The binder covers a patch near the C-terminal end of the bacterial lipoprotein-releasing ATP-binding protein LolD, made up of two helices and the neighbouring strands and loops.

The target sequence is: MVVARLREVSHTIADRVLFDRLSLEVAAGESVAVMGPSGTGKTTLLSVLLGLVRPESGLVEVAGRDLSSMGASARARHRAGHVGMVFQFGELLPELSAMENVMLAAMLAGRRRGPSRDDARKLLAALGIEDVGVPAGAMSGGERQRVAIARAVINRPRLVLADEPTGALDAANRDHVAELLHALPRQWSCGVVVVTHDEKVAWGADRVVTFAGGRLAGVS

The starting binder is a nanobody of 122 residues, numbered sequentially along its chain rather than by an antibody scheme: QVQLVESGGGLVQAGGSLRLSCAASGLDFSLKPMGWFRQAPGKEREFVAAINWNGFPLYADSVKGRFTISRDNSKNTQYLQMNSLKPEDTAVYYCAAREDKIYTNLDDFEYWGQGTQVTVSS

The predicted pose of the binder on its target:
Amino acid sequence: MVVARLREVSHTIADRVLFDRLSLEVAAGESVAVMGPSGTGKTTLLSVLLGLVRPESGLVEVAGRDLSSMGASARARHRAGHVGMVFQFGELLPELSAMENVMLAAMLAGRRRGPSRDDARKLLAALGIEDVGVPAGAMSGGERQRVAIARAVINRPRLVLADEPTGALDAANRDHVAELLHALPRQWSCGVVVVTHDEKVAWGADRVVTFAGGRLAGVS
Amino acid sequence: QVQLVESGGGLVQAGGSLRLSCAASGLDFSLKPMGWFRQAPGKEREFVAAINWNGFPLYADSVKGRFTISRDNSKNTQYLQMNSLKPEDTAVYYCAAREDKIYTNLDDFEYWGQGTQVTVSS
């Protein structure tokens, strides 16, 4: 089923048209790579899906809810429960442990502490993070991204968004993180959107779309 | 029984072009990973190009901009257009395919052709 829908979305920043009737549907069970040159609006696309940027026109639906129908507090709660996010540098709190970083996402979604901790431990172990007590600042880039993936999925979101998630990683870690991201849709029954300029990451996605002229076009 | 049959190899002068074809039979590889590898004498087989089920191509750095992979799902066939050929491109070229997805590991190809010789004279 569709977990994210943009329909005829238009958005201009200052004098620059960023989206011109842009449409995209993302289903549970698929990963979609979004490619395009720097500055074409890829990060803004993710911000629209997060409910942080309201486009000038068009429909934005995430997990069955029209984002324009919600106030800021409702959008934040919806995001916390239904959308996971992976950033280029992980954006973990460096003084907190892997466990603590993942637990913050669970607590923000209103989950019970005990069961969430058990879930987080199992998830981190499955992602190869054995010492969950190590501060995130002491971890390698690849480890931080795996913790960031755990944080993104702990609340069993309908949609996972990743912004250049491998951009700071060496080839082996890039391949590992990309594999994890592309496997999430089947493992977690979610949709995944990966913004990337890395052709190998795009190659492994279920579908690839490219920004051109304020719209998205498929590769087929 | 799955078979991959390469054709289109041969001798060409540096700067010239060749187009390789790989016809598949025994399974339908529409929207499935297919690729090309090559092996020069005395060297290990190396990745050249691949196309995944999403249609997005991937190339080795040494051939990017010169080679183009494509496929025709209606004919169960993939192609490698090789332009601006160099003597370093001399090798046996192998077609490869896989029934399931490949996310990143290009060693996961399952089916291989017999190979076709490409020789680029200086």

All structures and binding outcomes here are computational estimates, and none has been measured. Each trial alters the template, meaning the best design so far, and is compared with it. Substitutions are always in the binder.

Trial 1. Does G55I+I102Y make the binder less effective at binding the target?

Result: Yes, it is predicted to be far less effective, and the template stands. In the template, G55 in CDR2 grazes target V219, and I102 in CDR3 rests against target W203. The variant has no reliable modelled pose. Both substitutions add bulk and may crowd the interface, but their effects cannot be separated.

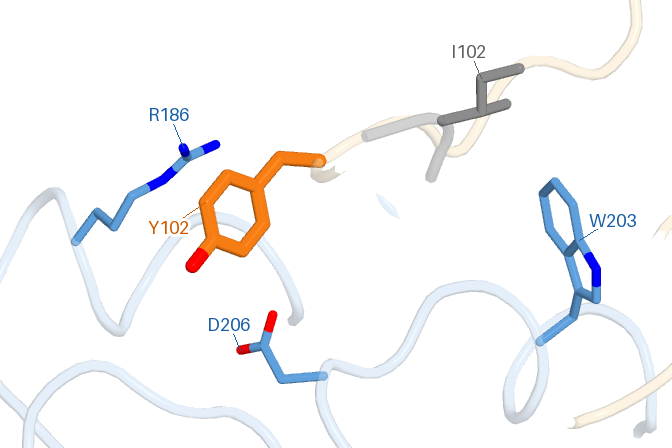
I102Y, laid onto the template's pose near target R186, W203 and D206, with the old side chain gray, the new one orange and target residues blue. In every panel, a dashed line is a polar contact in that particular model; some don't hold up in repeat predictions, and the text doesn't count them.

Trial 2. Could you tell me whether N54S improves the binder's affinity for the target?

Result: Yes, predicted affinity improves, and N54S enters the template. N54 in CDR2 hydrogen-bonds to the backbone of target W203 and A205, whereas S54 lies against target R207. Giving up those bonds for a gain suggests that a smaller side chain lets this loop settle more comfortably.

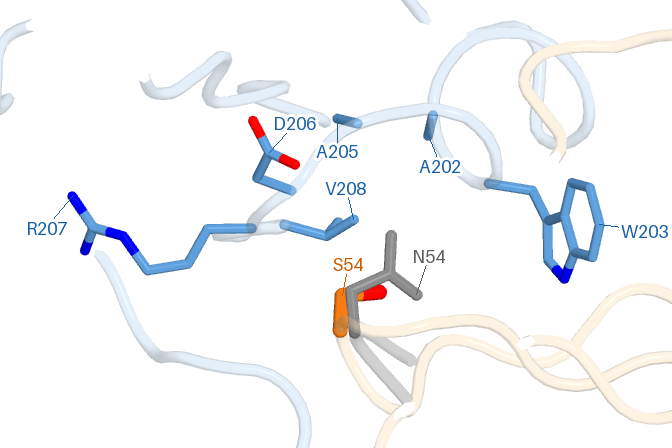
N54S with target A202, W203, A205, D206, R207 and V208.

Trial 3. How would you rate W53R+D100R as a change to binding?

Result: Beneficial, according to the prediction, and both substitutions are kept. W53 in CDR2 only brushes target D206, while R53 packs against it, placing a positive charge beside the acid. In CDR3, D100 gives up a salt bridge with target R186, and R100 finds no lasting partner. The charge match at 53 is a plausible source of the gain, though neither substitution is tested alone.

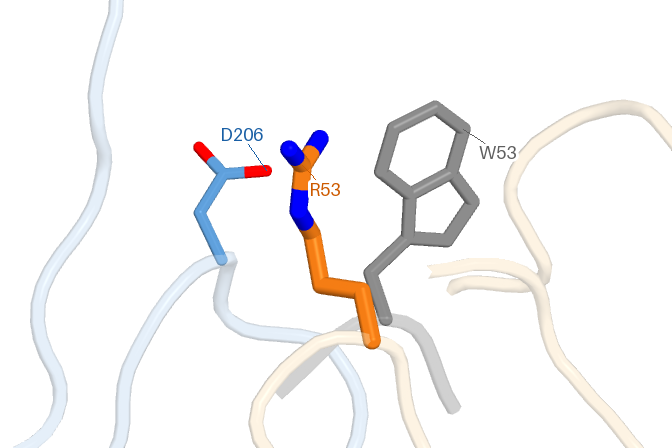
W53R beside target D206.

Trial 4. Would K32Y make this binder worse or better at binding the target?

Result: Worse, by prediction, so K32 stays. Neither lysine nor tyrosine at this CDR1 position makes steady contact with the target. Elsewhere, binder R53 loses its packing on target D206, binder Y103 leaves target H182, and binder I102 shifts from target W203 to H182. The effect seems indirect, perhaps passed along through the neighbouring loops.

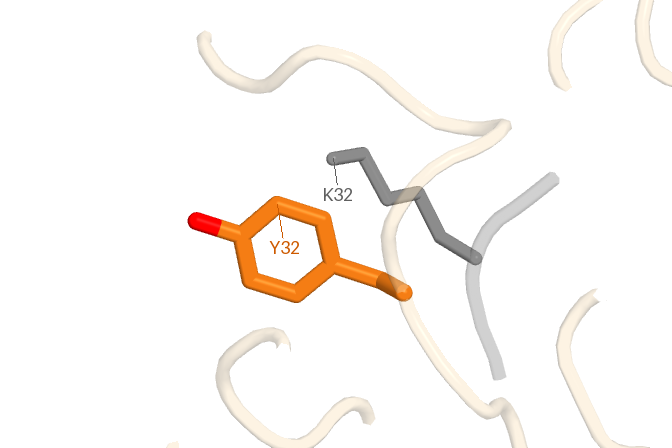
K32Y, with no target residue close enough to be drawn.

Trial 5. Does P57D+L58V leave the binder less effective?

Result: Yes, predicted binding is far weaker, and the pair is dropped. In the template's CDR2, P57 skims target W203, while L58 lies across target E199, K200 and W203. No dependable pose emerges for the variant. Valine may be too short to cover that patch, and aspartate removes proline's backbone restraint while adding a charge. Either could be responsible.

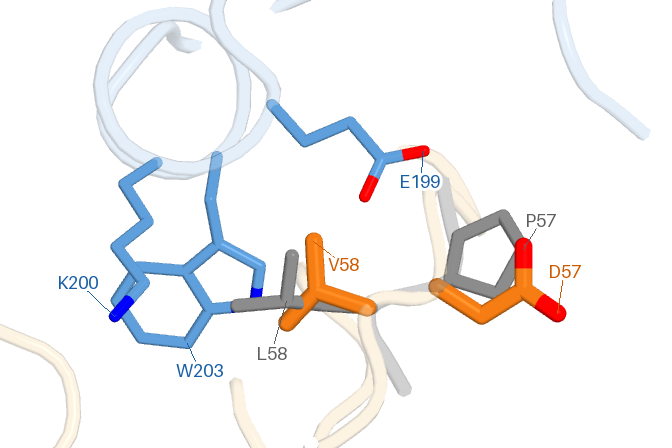
P57D+L58V with target E199, K200 and W203.

Trial 6. Can you say whether S54I improves affinity?

Result: No, predicted affinity drops sharply, and S54 stays. In the current template, this CDR2 serine lightly touches target D206, R207, V208 and V219. With isoleucine, the binder cannot be placed with confidence. Serine outperforms both asparagine and isoleucine, which suggests a tight spot with little room for a branched, nonpolar side chain.

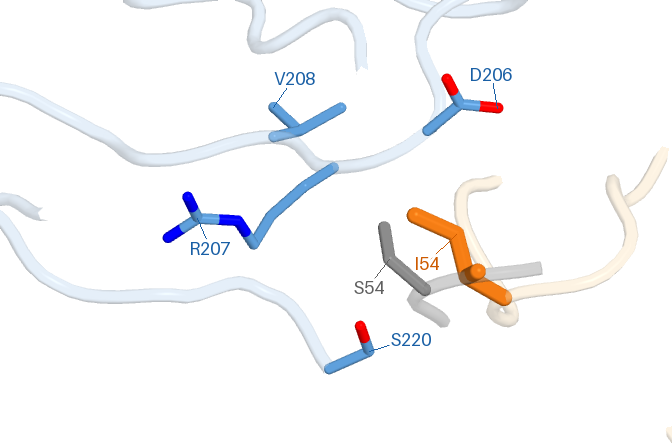
S54I with target D206, R207, V208 and S220.

Trial 7. How does P33V+L58R rate as a modification?

Result: Very harmful, by prediction, and neither substitution is kept. The template's P33 in CDR1 and L58 in CDR2 both press on target W203, with L58 also covering target E199 and K200. The variant yields no trustworthy pose. Disturbing two nonpolar partners of the tryptophan together may be the cause, but the blame cannot be divided.

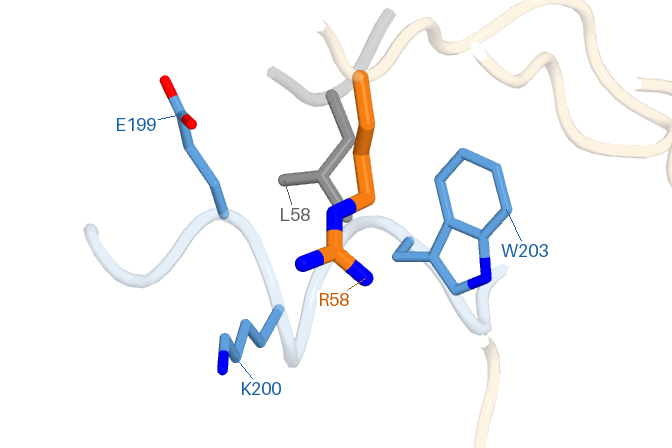
L58R with target E199, K200 and W203.

Trial 8. Hypothetically, would A50V make binding worse or better?

Result: Neither, as predicted binding is about the same, and the template retains A50. Alanine and valine at this CDR2 position both sit against target W203. There appears to be room for a slightly larger nonpolar group, with no evident reward for supplying it.

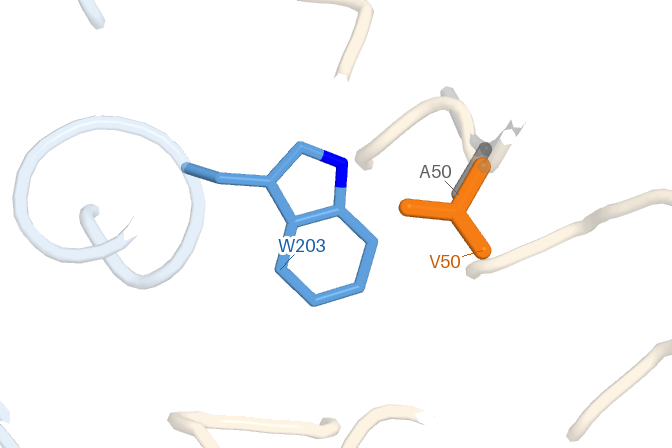
A50V beside target W203.

Trial 9. Does K101P render the binder less effective?

Result: No, it is predicted to be more effective, and K101P joins the template. K101 in CDR3 forms a salt bridge with target D206, whereas P101 merely grazes target R186. The contacts do not explain the gain. Proline may steady the loop in a useful shape, and with binder R53 already beside D206, the lysine may be dispensable.

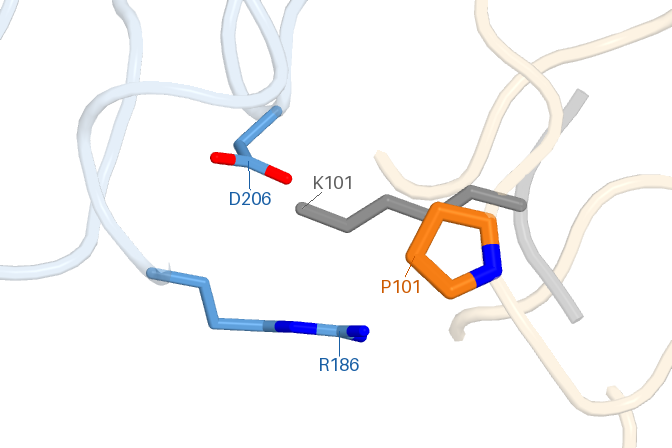
K101P with target R186 and D206.

Trial 10. Could you tell me whether Y103S raises affinity?

Result: No, predicted affinity falls steeply, so Y103 stays. This CDR3 tyrosine lies along a target helix, against E179, H182 and A183. Serine makes only glancing contact with target E179, W203 and G204. Binder F56 also loses its backbone hydrogen bond to W203, binder I102 moves from W203 to H182, and binder T104 leaves target D175. New packing by binder L106 on target K200 and binder F109 on W203 does not compensate. The broad ring seems to hold CDR3 in place.

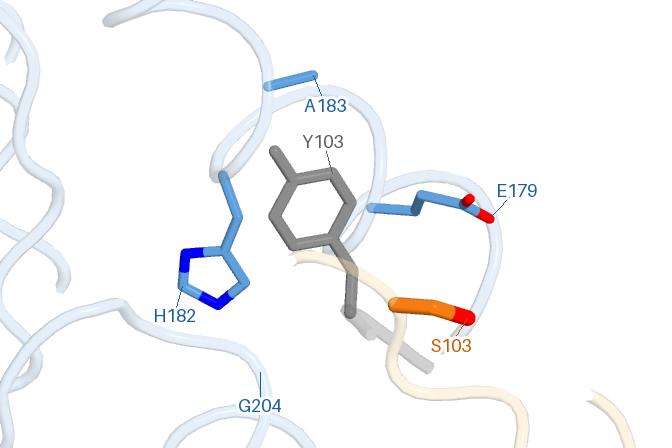
Y103S with target E179, H182, A183 and G204.

Trial 11. How would you rate K32Y+Y103S?

Result: Very harmful in the prediction, and the template is unchanged. Position 32 again has no steady target contact, while S103 trades tyrosine's helix packing for faint touches on target E179 and W203. Binder L106 gains target K200, but binder R53 and T104 lose their packing on target D206 and D175, respectively. Each substitution is unfavorable alone, and combining them brings no rescue.

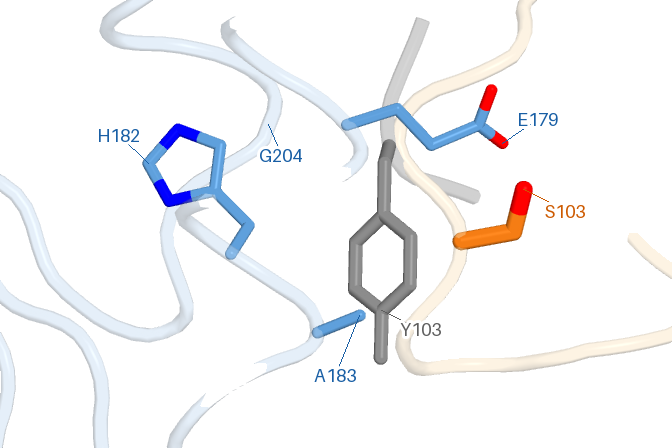
Y103S, from the K32Y+Y103S variant, with target E179, H182, A183 and G204.

Trial 12. Would P33A make the binder worse or better?

Result: Far worse, by prediction, so P33 remains. Alanine still contacts target W203, as proline does. However, binder R53 loses both its packing and its salt bridge with target D206, and binder F56 loses its backbone hydrogen bond to W203. The rigid proline in CDR1 may therefore help position the adjacent CDR2.

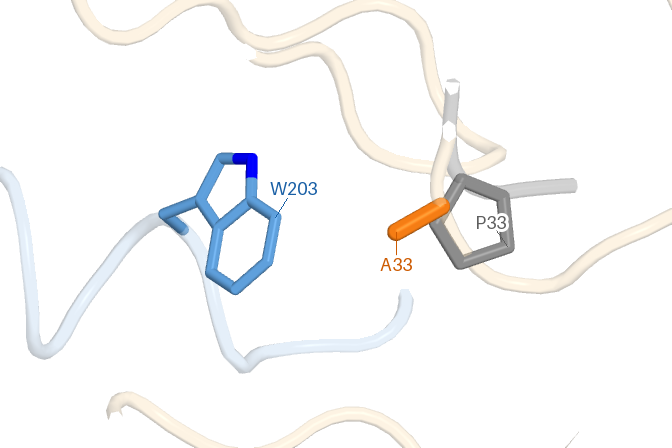
P33A beside target W203.

Trial 13. Does T104V+N105K make the binder less effective?

Result: Yes, it is predicted to be much less effective, and the pair is set aside. T104 in CDR3 packs against target D175, A178 and E179, and hydrogen-bonds to E179 and the D175 backbone. Valine, similar in shape but lacking the hydroxyl, keeps only the packing on A178 and E179. N105 has no steady partner, and K105 just reaches E179. Binder I102 also moves from target W203 to R186, while binder Y103 leaves target E179 and H182 for W203. The missing hydroxyl is a likely cause, although the lysine may contribute.

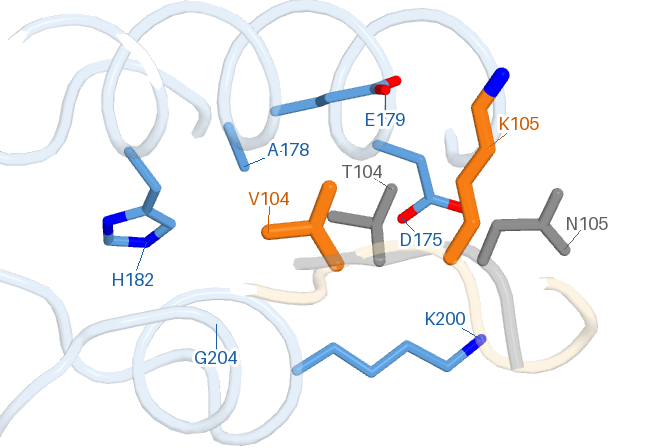
T104V+N105K with target D175, A178, E179, H182, K200 and G204.

Trial 14. Can you say whether I102L+Y103S improves affinity?

Result: No, predicted affinity is far lower, and the template stands. Where I102 contacts target W203, L102 lies against target R186 and D206. S103 gives up tyrosine's hold on the helix and only skims target W203 and G204, while binder T104 loses its packing on target D175. Y103S alone causes a large drop, so this says little about leucine except that it offers no rescue.

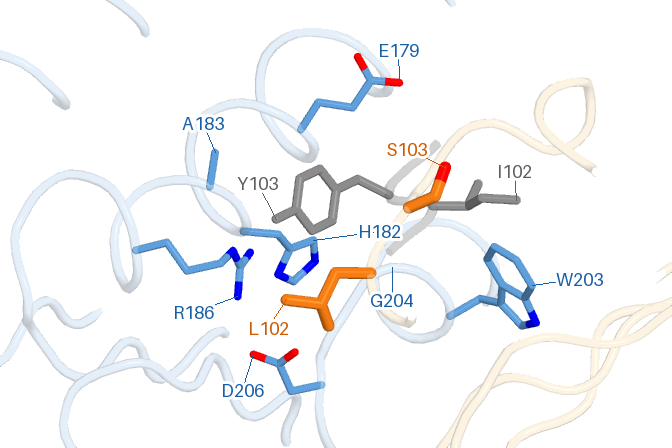
I102L+Y103S with target E179, H182, A183, R186, W203, G204 and D206.

Trial 15. How does L58F rate as a modification?

Result: Harmful, according to the prediction, so L58 stays. Phenylalanine meets the same target residues as leucine, namely E199, K200 and W203, so the contacts alone do not account for the decline. A larger, flat ring may simply fit this patch less well.

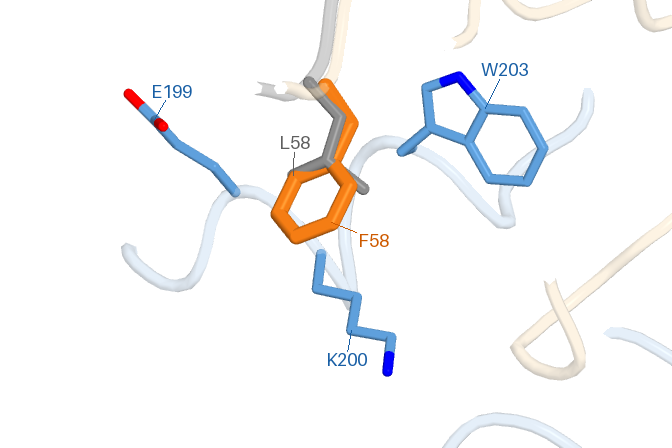
L58F with target E199, K200 and W203.

Trial 16. Hypothetically, would Y103T make binding worse or better?

Result: Much worse, by prediction, and Y103 is retained. Threonine packs on target W203 in place of tyrosine's partners E179, H182 and A183, and binder L106 picks up target K200. Like serine, it keeps a hydroxyl but lacks the ring, which points to tyrosine's reach and broad face as the useful features.

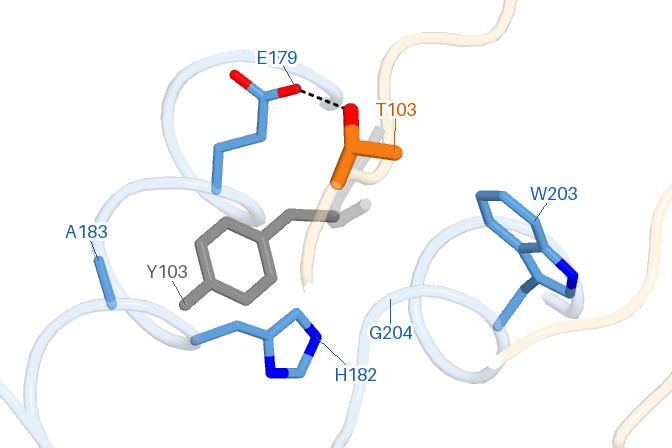
Y103T with target E179, H182, A183, W203 and G204.

The best design carries W53R+N54S+D100R+K101P. It has a confidently modelled interface and is predicted to bind far better than the starting nanobody.

Its sequence is: QVQLVESGGGLVQAGGSLRLSCAASGLDFSLKPMGWFRQAPGKEREFVAAINRSGFPLYADSVKGRFTISRDNSKNTQYLQMNSLKPEDTAVYYCAARERPIYTNLDDFEYWGQGTQVTVSS

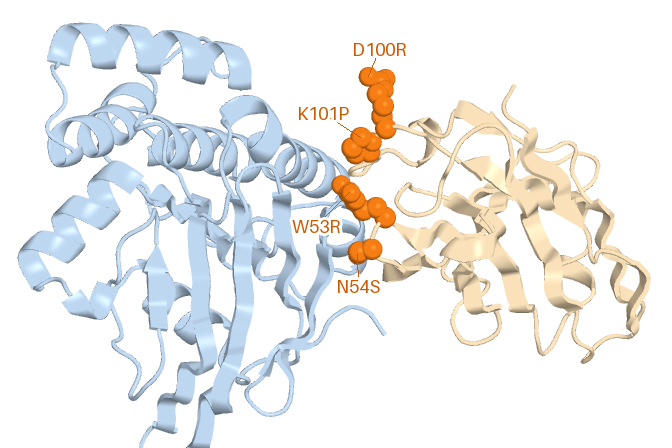
The final complex, with the target pale blue, the binder pale orange and the side chains that differ from the start as orange spheres.

The predictions favor a binder that surrounds target W203 with nonpolar side chains, here P33, A50, F56, L58, I102 and L106. Binder F56 also extends over target M35, E199, A202, V208 and V219. Proline is preferred to alanine at 33 and leucine to phenylalanine at 58, while 50 accepts alanine or valine. On the target helix running from D175 to A183, the models favor a large aromatic residue at binder position 103 and, less certainly, a hydrogen-bonding threonine at 104.

Polar contacts complete the modelled interface. Binder N52 hydrogen-bonds to the backbone of target W203 and A205, binder R53 pairs with target D206, and framework K64 pairs with target E199. A small serine suits binder position 54 and proline suits 101, even though each replaces a residue with a hydrogen bond or salt bridge to the target.

The predictions argue against bulk at binder position 54, small side chains at 103, loss of the proline at 33 and tyrosine at 32. The last two suggest that loop support deserves as much care as direct contact.